# Nanobody Recognition of the Endonuclease RelE

The target was RelE, the mRNA-degrading endonuclease of a RelBE toxin-antitoxin system from Pseudonocardiaceae.

Target sequence: MTKLNHDASPSAYGVRMSEQAEKGLKQLRPERLADTAMSFIWNDLPSDPTEYGDYGRKLHGALTGKYSAKRKKFRIVYRITSNPDMIEILEIHPR

Starting nanobody, numbered sequentially along the chain: DVQLVESGGGLVQPGGSLRLSCAASESIFSKYLMAWYRQGPGEQRELVAVIAVRGLQFYADSVKGRFTISRDNAKNMVYLLMSNLRPEDTAVYYCNRSRYGPWGQGTQVTVSS

A model of the two together, with the target as the first chain:
Amino acid sequence: MTKLNHDASPSAYGVRMSEQAEKGLKQLRPERLADTAMSFIWNDLPSDPTEYGDYGRKLHGALTGKYSAKRKKFRIVYRITSNPDMIEILEIHPR
Amino acid sequence: DVQLVESGGGLVQPGGSLRLSCAASESIFSKYLMAWYRQGPGEQRELVAVIAVRGLQFYADSVKGRFTISRDNAKNMVYLLMSNLRPEDTAVYYCNRSRYGPWGQGTQVTVSS
């Protein structure tokens, strides 16, 4: 059973994008894929961006402290900060 | 402590234009993607447009080519220029840095002949 919180929205993470991530998003093809990626970043990932949510995985080694989320046609690399709660999108790549 | 105040709504005829404004507290505004949402009578709130800090924009299909989102980071303002308005654009419009709120009071746009 998927655990969803339909009735109460906790303070959600704000989203910031690095210059590299904005470039990667603009380069996704077809153009609708960029819309799909933005929708995921804005609407889905912030509900729980950690490894305990539906989407994120911790990265290791040289990428320790970062996360990856993979979708059918793209993946993103990001970090999570607090005070304030924020997701910083670092890279966006096609799959 | 972040406050969002939407303004610029009103009654307009089909084909008309309006510019909505969103004033935000200045402390963290320039770090976030900002969005406009709308909620029509009896409908769920829906995403209209998103703008990234450096100006990259996204639009719902229903408004592409008619609406333009912009931001002025020095003034902590986000704008939605609405052109060629249609009755189905009638809604309360909200701006936000998060899909989860908190939500302001919004600004009513009514498109009616």

All structures and binding effects described here were predicted from modelled interfaces, and none was measured.

## Round 1: Phe58→Tyr

The binder's Phe58, in CDR2, rested against target residues Leu25, Ala34, Asp35 and Met38. Phe58→Tyr was expected to weaken binding, so the starting design remained the running best.

The variant could not be placed reliably on the target. The added hydroxyl may have been poorly suited to this largely nonpolar patch, although no contacts were available to confirm that.

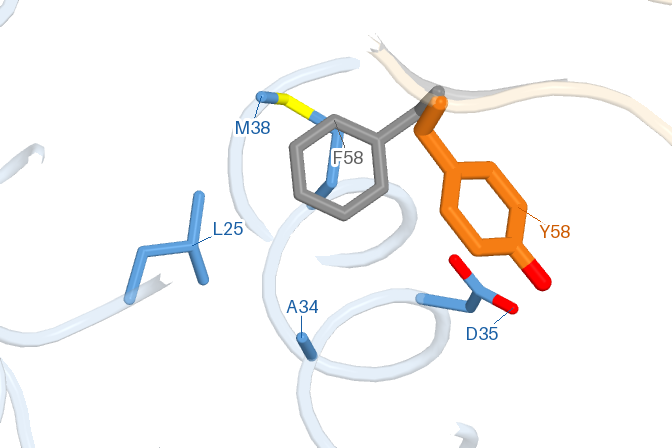
Phe58→Tyr laid onto the earlier pose near target Leu25, Ala34, Asp35 and Met38, with the old side chain gray, the new one orange and target residues blue. Dashes in these pictures mark polar contacts in a single prediction; a bond that most other predictions lack is treated as absent in the text.

## Round 2: Arg99→Ser + Tyr100→Arg

In the binder's CDR3, Arg99 hydrogen-bonded to the backbone of target Asn43, while Tyr100 lay against target Ala12, Pro46 and Ser47. The variant was predicted to bind the target better, and both edits were carried forward.

Ser99 touched target Trp42 and hydrogen-bonded to its backbone. Arg100 took over the bond to the Asn43 backbone and stayed against Ser47. The pair probably matched the target's exposed main chain more fully, but neither edit could be credited alone.

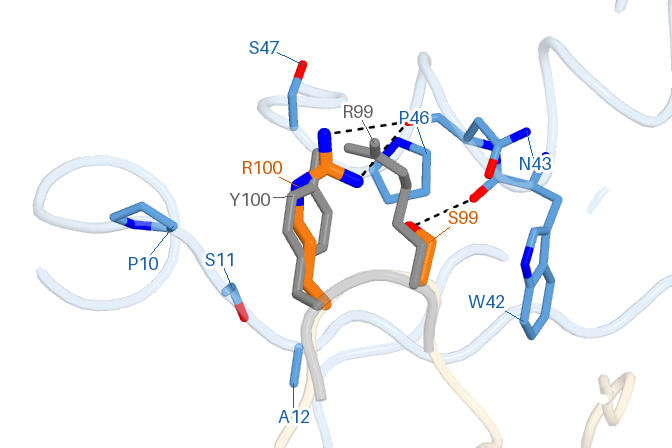
Arg99→Ser + Tyr100→Arg beside target Ala12, Trp42, Asn43, Pro46 and Ser47.

## Round 3: Arg54→Pro + Ser99→Leu

The binder's Arg54, in CDR2, formed a salt bridge with target Glu22, touched Glu19 and hydrogen-bonded to the Met17 backbone. Binder Ser99 bonded to the backbone of target Trp42. The edits left the predicted hold on the target looser than that of the running best.

The binder shifted, with Pro54 only grazing target Lys26 and Leu99 brushing Tyr13, Trp42 and Asn43. Binder Phe58 lost target Met38, and Arg100 lost its bond to target Asn43. Neither new side chain could donate a hydrogen bond, which probably cost the binder anchors in both loops.

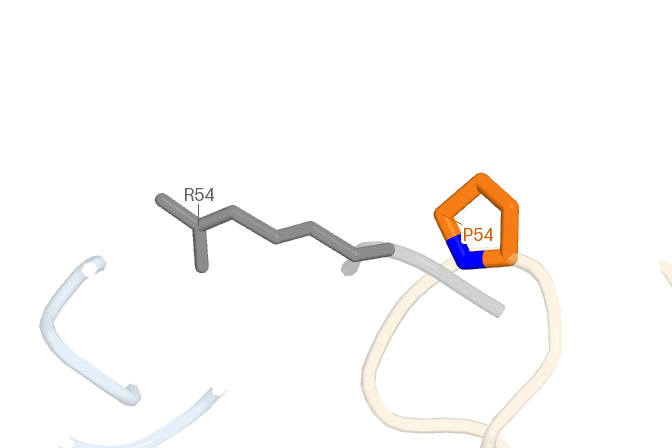
Arg54→Pro, with the old binder laid onto the new pose and no target residue close enough to be drawn.

## Round 4: Ser99→Gly

This edit removed the side chain of binder Ser99, which sat against target Trp42 and bonded to its backbone. Binding was expected to decrease relative to the running best.

Gly99 made only glancing contact with Trp42, and neighbouring Arg100 lost its bond to target Asn43. A new contact between binder Val50 and target Met38 did not compensate. The serine hydroxyl probably helped fix CDR3 in place, whereas glycine left the loop more flexible.

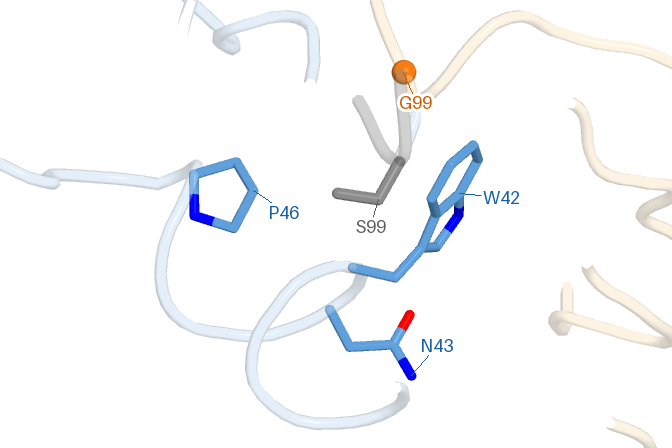
Ser99→Gly near target Trp42, Asn43 and Pro46.

## Round 5: Tyr32→Thr + Ser99→Asp

The binder's Tyr32, in CDR1, spanned target Gly14 and Met86, and its Ser99 bonded to the target's Trp42 backbone. With both replaced, the models suggested that the binder might well bind less avidly.

Thr32 kept Met86 but no longer reached Gly14. Asp99 scarcely met Trp42 and Asn43, and binder Arg100 again lost its Asn43 bond, although binder Ile28 gained target Pro84. A carboxylate is a poor partner for backbone carbonyls, so either that mismatch or the missing ring could have been responsible.

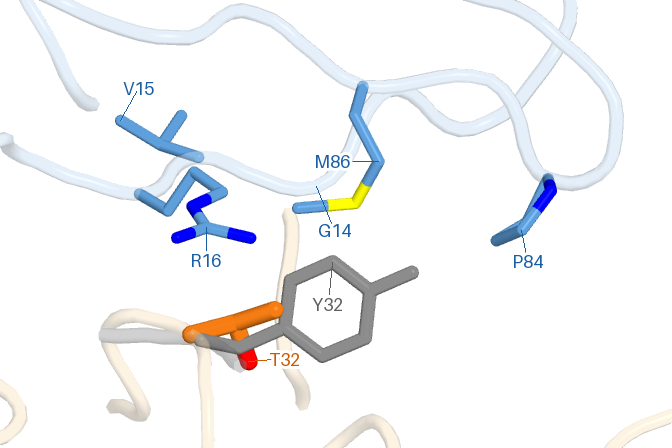
Tyr32→Thr beside target Gly14, Val15, Arg16, Pro84 and Met86.

## Round 6: Phe58→His + Ser98→Tyr

In the running best, Phe58 touched target Asp35 and Met38, and CDR3's Ser98 touched target Ala12. Predicted affinity following these edits turned out far lower.

No dependable binding mode emerged. Histidine offered less nonpolar surface to Met38, and tyrosine may have crowded the site beside Ala12, but the two effects could not be separated.

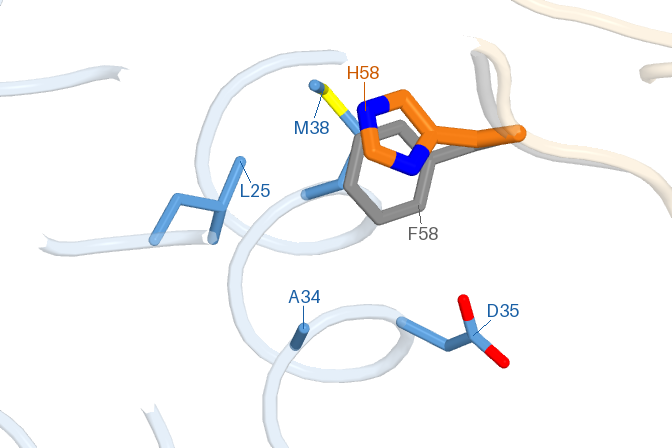
Phe58→His laid onto the earlier pose near target Leu25, Ala34, Asp35 and Met38.

## Round 7: Ala35→Tyr

The methyl group of binder Ala35, in CDR1, lay against target Trp42. Ala35→Tyr was expected to weaken binding severely.

The modelled complex had no trustworthy arrangement. Ala35 and the binder's Tyr37, Leu47 and Val50 had formed a cradle for Trp42, and a tyrosine ring probably filled space that the tryptophan needed.

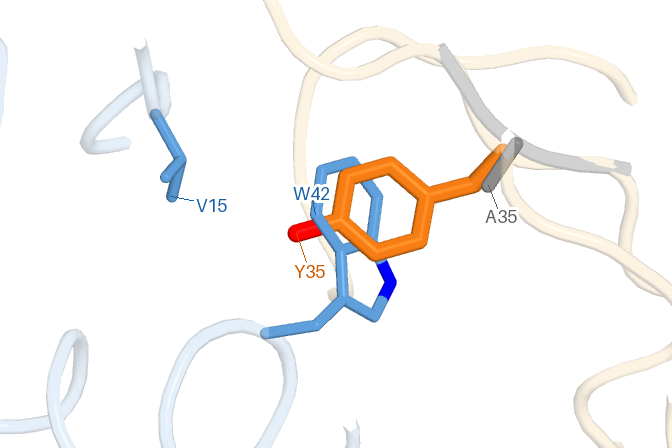
Ala35→Tyr laid onto the earlier pose near target Val15 and Trp42.

## Round 8: Ser98→Asp

Here the binder's Ser98, next to target Ala12, was exchanged for an acidic residue. This variant was predicted to bind the target worse than the running best.

Its placement was too uncertain for contacts to be assigned. The site may have favored a small, neutral side chain, since a charge pressed against an uncharged surface is costly to strip of water.

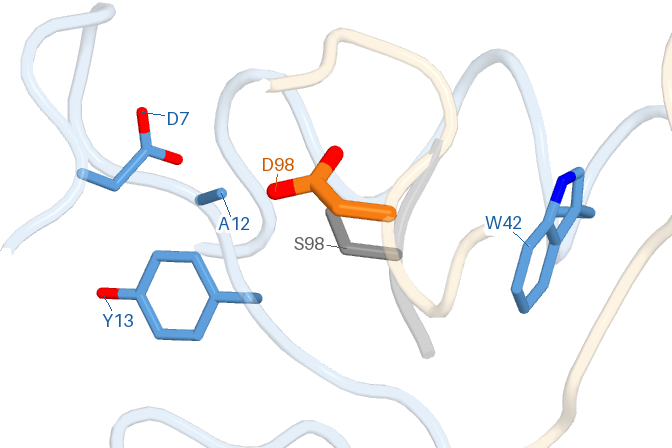
Ser98→Asp near target Asp7, Ala12, Tyr13 and Trp42.

## Round 9: Leu33→Val + Ser98→Val

The binder's Leu33, in CDR1, paired backbone to backbone with target Val15 and also contacted Arg16, Met17, Met38 and Trp42. Binder Ser98 adjoined target Ala12. The two valines left the computed hold on the target looser.

Val33 preserved the backbone pairing and the Trp42 contact but fell short of Arg16, Met17 and Met38, the last of which binder Val50 picked up. Val98 only skimmed target Ala12, Tyr13, Gly14 and Trp42. Valine at 33 apparently gave up packing without offering a polar bond in return, though Val98 may have shared the cost.

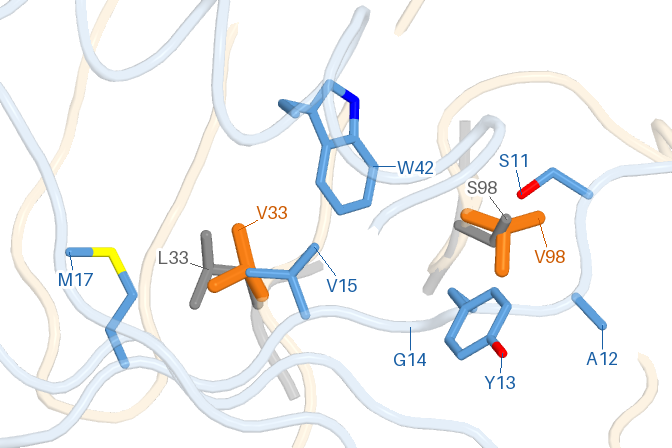
Leu33→Val + Ser98→Val beside target Ala12, Tyr13, Gly14, Val15, Met17 and Trp42.

## Round 10: Lys31→Thr

The binder's Lys31, in CDR1, made only faint contact with target Val15 and Arg16. With Lys31→Thr, binding was expected to increase, and the variant became the running best.

Thr31 remained peripheral, adding just a light touch on target Met86, so the contacts did not explain the gain. Removing a positive charge near Arg16 may have eased repulsion.

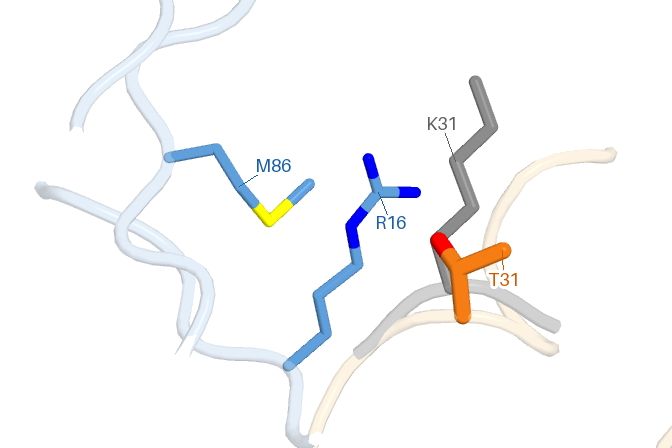
Lys31→Thr beside target Arg16 and Met86.

## Round 11: Leu33→Phe + Arg100→His

Binder Leu33 lay among target Val15, Arg16, Met17, Met38 and Trp42, while binder Arg100 rested on target Ser47. According to the predictions, the edited binder might well bind far less avidly.

Phe33 retained leucine's contacts, His100 added target Pro46, and binder Val50 reached target Met38. Binder Asp61, however, came close to the like-charged target Asp35. These changes hardly accounted for so large a loss, although a rigid ring at 33 may have strained the fit.

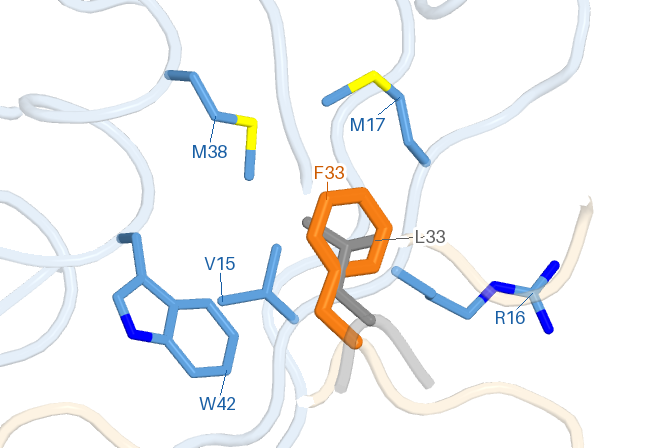
Leu33→Phe among target Val15, Arg16, Met17, Met38 and Trp42.

## Round 12: Leu56→Asp + Arg97→Asn

The binder's Leu56, in CDR2, leaned on target Leu25 and Lys26. Its Arg97, in CDR3, loosely bordered target Ala12 through Val15, along with Trp42 and Asp85. Computed affinity after the pair of edits came out much lower.

The variant found no convincing position on the target. Asp56 would have put a charge against Leu25 and near the acidic Glu22, a plausible penalty, but Asn97 could also have contributed.

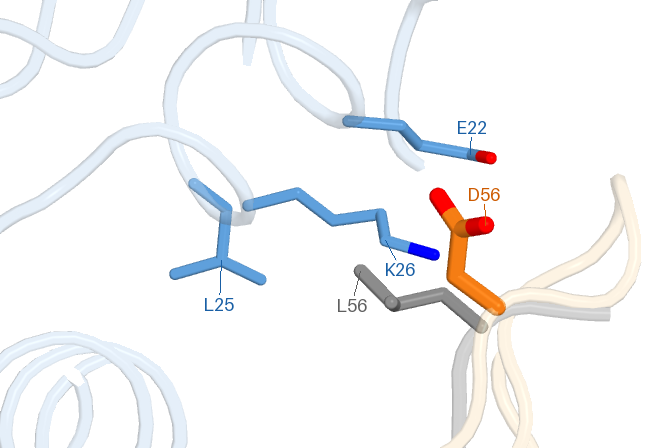
Leu56→Asp near target Glu22, Leu25 and Lys26.

## Round 13: Leu33→Asp

Binder Leu33 paired with the backbone of target Val15, and its side chain reached Arg16, Met17, Met38 and Trp42. Leu33→Asp was expected to improve binding greatly, and it entered the running best.

Asp33 kept the pairing and the contacts with Arg16 and Trp42, and it added a hydrogen bond to the Met17 backbone. Binder Val50 took over Met38, and binder Tyr37 redirected its hydrogen bond to the Trp42 backbone. Binder Arg54 released Met17 and moved its salt bridge from target Glu22 to Glu19.

The carboxylate probably satisfied a backbone amide at the edge of the target's strand, helped by the positive Arg16 nearby. Leucine, valine and phenylalanine could offer no such side-chain bond.

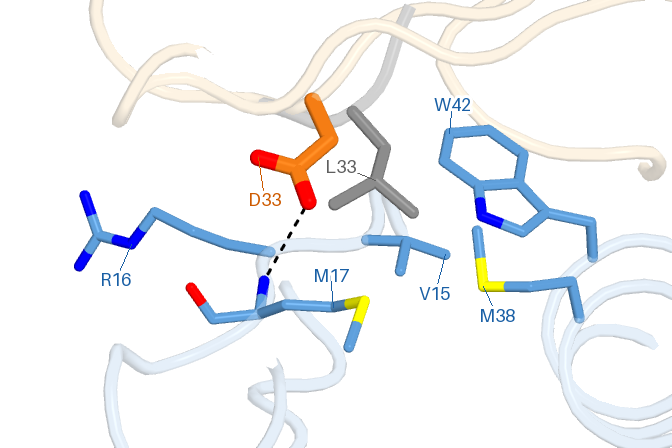
Leu33→Asp among target Val15, Arg16, Met17, Met38 and Trp42.

## Round 14: Phe58→Trp + Arg97→Leu

Binder Phe58 now covered target Ala34, Asp35 and Met38. Binder Arg97 touched target Gly14, bonded to the Ala12 backbone and paired main chains with Val15. The double variant was predicted to bind better, and both edits were kept.

Trp58 let go of Ala34 but stayed on Asp35 and Met38, adding a hydrogen bond to Asp35. Leu97 retained only the Val15 pairing. The indole may have combined a broad nonpolar face with a well-placed donor in a way that tyrosine and histidine had not, though its contribution was not isolated.

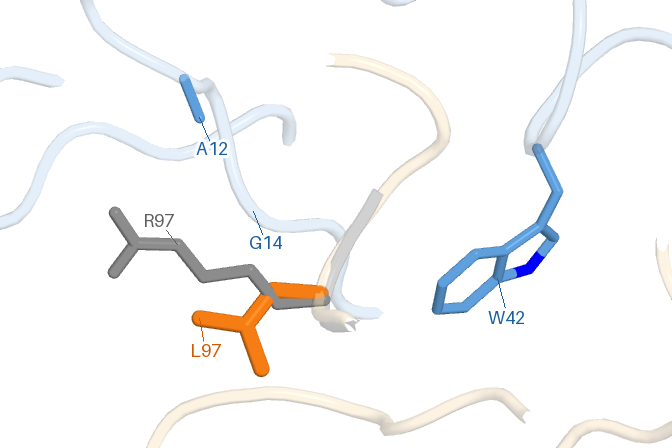
Arg97→Leu near target Ala12, Gly14 and Trp42.

## Round 15: Arg100→Asn

By this stage, binder Arg100 bonded to the backbones of target Ser9 and Ser11 and touched Ala12, Pro46 and Ser47. Arg100→Asn left the predicted hold about as it was, and arginine was retained.

Asn100 gave up the Ser9–Ala12 stretch, stayed against Pro46 and Ser47, and bonded to the Pro46 backbone. One set of polar contacts seemed to substitute for another, suggesting that positive charge was dispensable here.

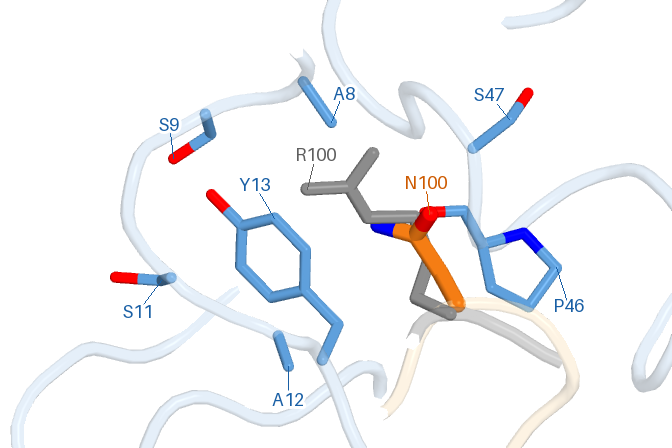
Arg100→Asn near target Ser9, Ser11, Ala12, Pro46 and Ser47.

## Round 16: Tyr32→Asn + Ser99→Gly

Binder Tyr32 lay across target Gly14 and Met86 and bonded to the Asp85 backbone. Binder Ser99 made main-chain and side-chain hydrogen bonds to the target's backbone at Trp42 and Asn43. Binding was expected to fall below that of the running best.

Asn32 only brushed Gly14, Val15 and Met86, and Gly99 kept just the main-chain bond to Trp42. Binder Thr31 lost target Pro84, while binder Tyr37 gained a bond to Asn43. Glycine alone had been unfavorable in round 4, and losing the ring probably added to the cost.

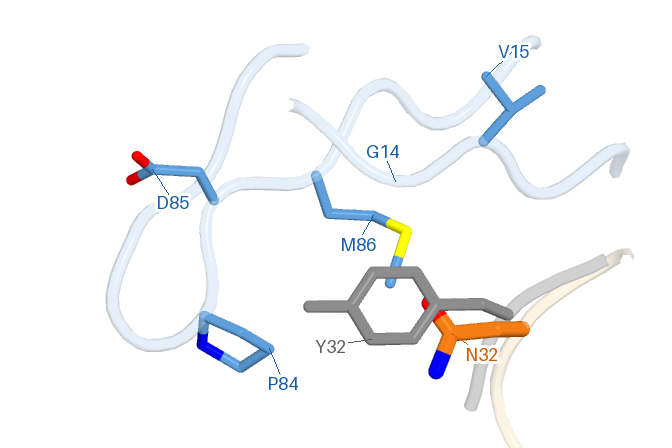
Tyr32→Asn beside target Gly14, Val15, Pro84, Asp85 and Met86.

## Round 17: Ala35→Ile

Binder Ala35 still sat against target Trp42. With isoleucine in its place, the modelled binder appeared to bind far less avidly.

Ile35 also touched Trp42, but contacts changed elsewhere in CDR1. Binder Thr31 lost target Pro84 and its backbone bond to Arg16, while binder Tyr32 gained Pro84 but lost its bond to Asp85. As with tyrosine, the extra bulk probably prevented close seating around the tryptophan.

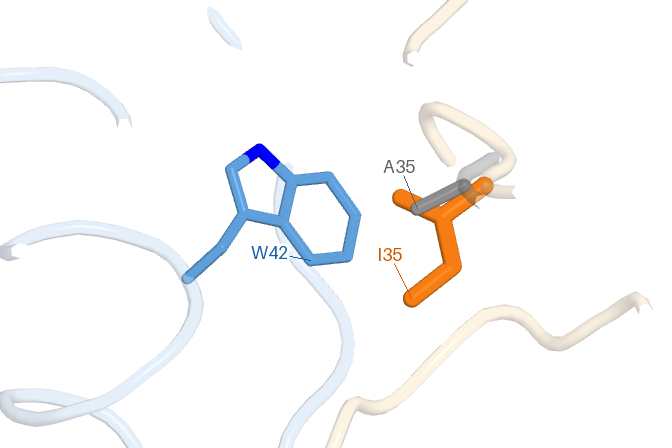
Ala35→Ile against target Trp42.

## Round 18: Ser98→Asn + Ser99→Arg

Binder Ser98 bonded to the backbone of target Tyr13 and touched Pro46, while Ser99 engaged the target's backbone at Trp42 and Asn43. Predicted affinity following the edits turned out lower, and neither was adopted.

Asn98 kept serine's contacts and added Trp42. Arg99 held the main-chain bond to Trp42 and still touched Asn43, but lost the hydroxyl's bonds. Binder Leu97 gained target Gly14 at the expense of its Val15 pairing, and binder Tyr37 bonded to Asn43. The larger side chains probably disturbed CDR3's close fit to the target's main chain.

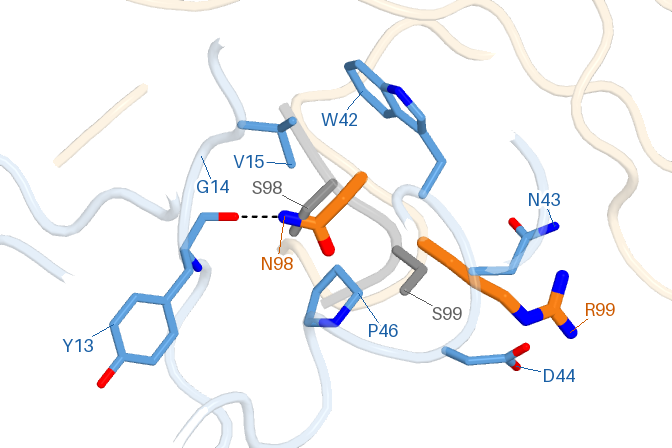
Ser98→Asn + Ser99→Arg beside target Tyr13, Val15, Trp42, Asn43 and Pro46.

## The Best Design

The best design overall came from round 14 and carried Lys31→Thr + Leu33→Asp + Phe58→Trp + Arg97→Leu + Arg99→Ser + Tyr100→Arg. It was predicted to bind far better than the starting nanobody, with a confidently modelled interface.

Final sequence: DVQLVESGGGLVQPGGSLRLSCAASESIFSTYDMAWYRQGPGEQRELVAVIAVRGLQWYADSVKGRFTISRDNAKNMVYLLMSNLRPEDTAVYYCNLSSRGPWGQGTQVTVSS

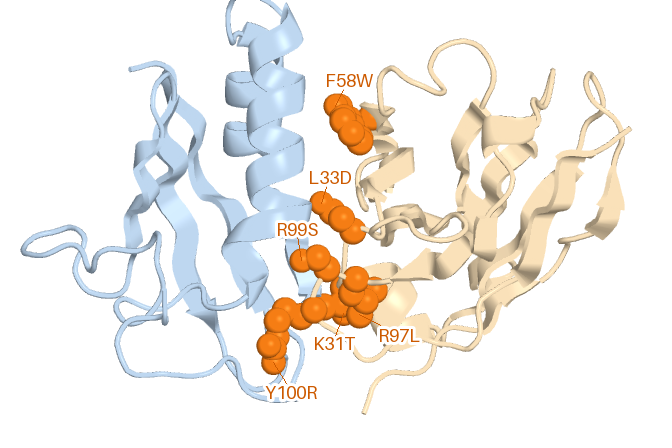
The whole final complex, with the target pale blue, the binder pale orange and the side chains that differ from the start as orange spheres.

## What This Target Wants from a Binder

The predictions favored a cradle for target Trp42, formed by binder Ala35, Leu47 and Val50, with Tyr37 bonding to the tryptophan's backbone. Position 35 needed to stay small, since both tyrosine and isoleucine brought large predicted losses.

They also favored hydrogen bonds to the target's exposed main chain. Binder positions 33 and 97 paired with target Val15, and aspartate at 33, which also reached the Met17 backbone, gave the largest predicted gain. Serine was preferred at 98 and 99, facing target Tyr13, Trp42 and Asn43, while position 100 accepted either arginine or asparagine.

Around this core, the favored binder had threonine rather than lysine at 31, near target Arg16, and tyrosine at 32, across target Gly14 and Met86. Along the target's helices it had arginine at 54 for Glu19, leucine at 56 against Glu22 and Lys26, and tryptophan at 58 for Asp35 and Met38. Binder Lys64 supplied a salt bridge to Asp35. The side-chain preferences at 32, 54, 56 and 97, and for tryptophan at 58, rested only on paired edits and were less certain.

The predictions argued against added bulk at 35, tyrosine at 58, aspartate at 98 and removal of the hydroxyl at 99. More tentatively, they disfavored valine or phenylalanine at 33, a smaller residue at 32, proline at 54 and an acid at 56.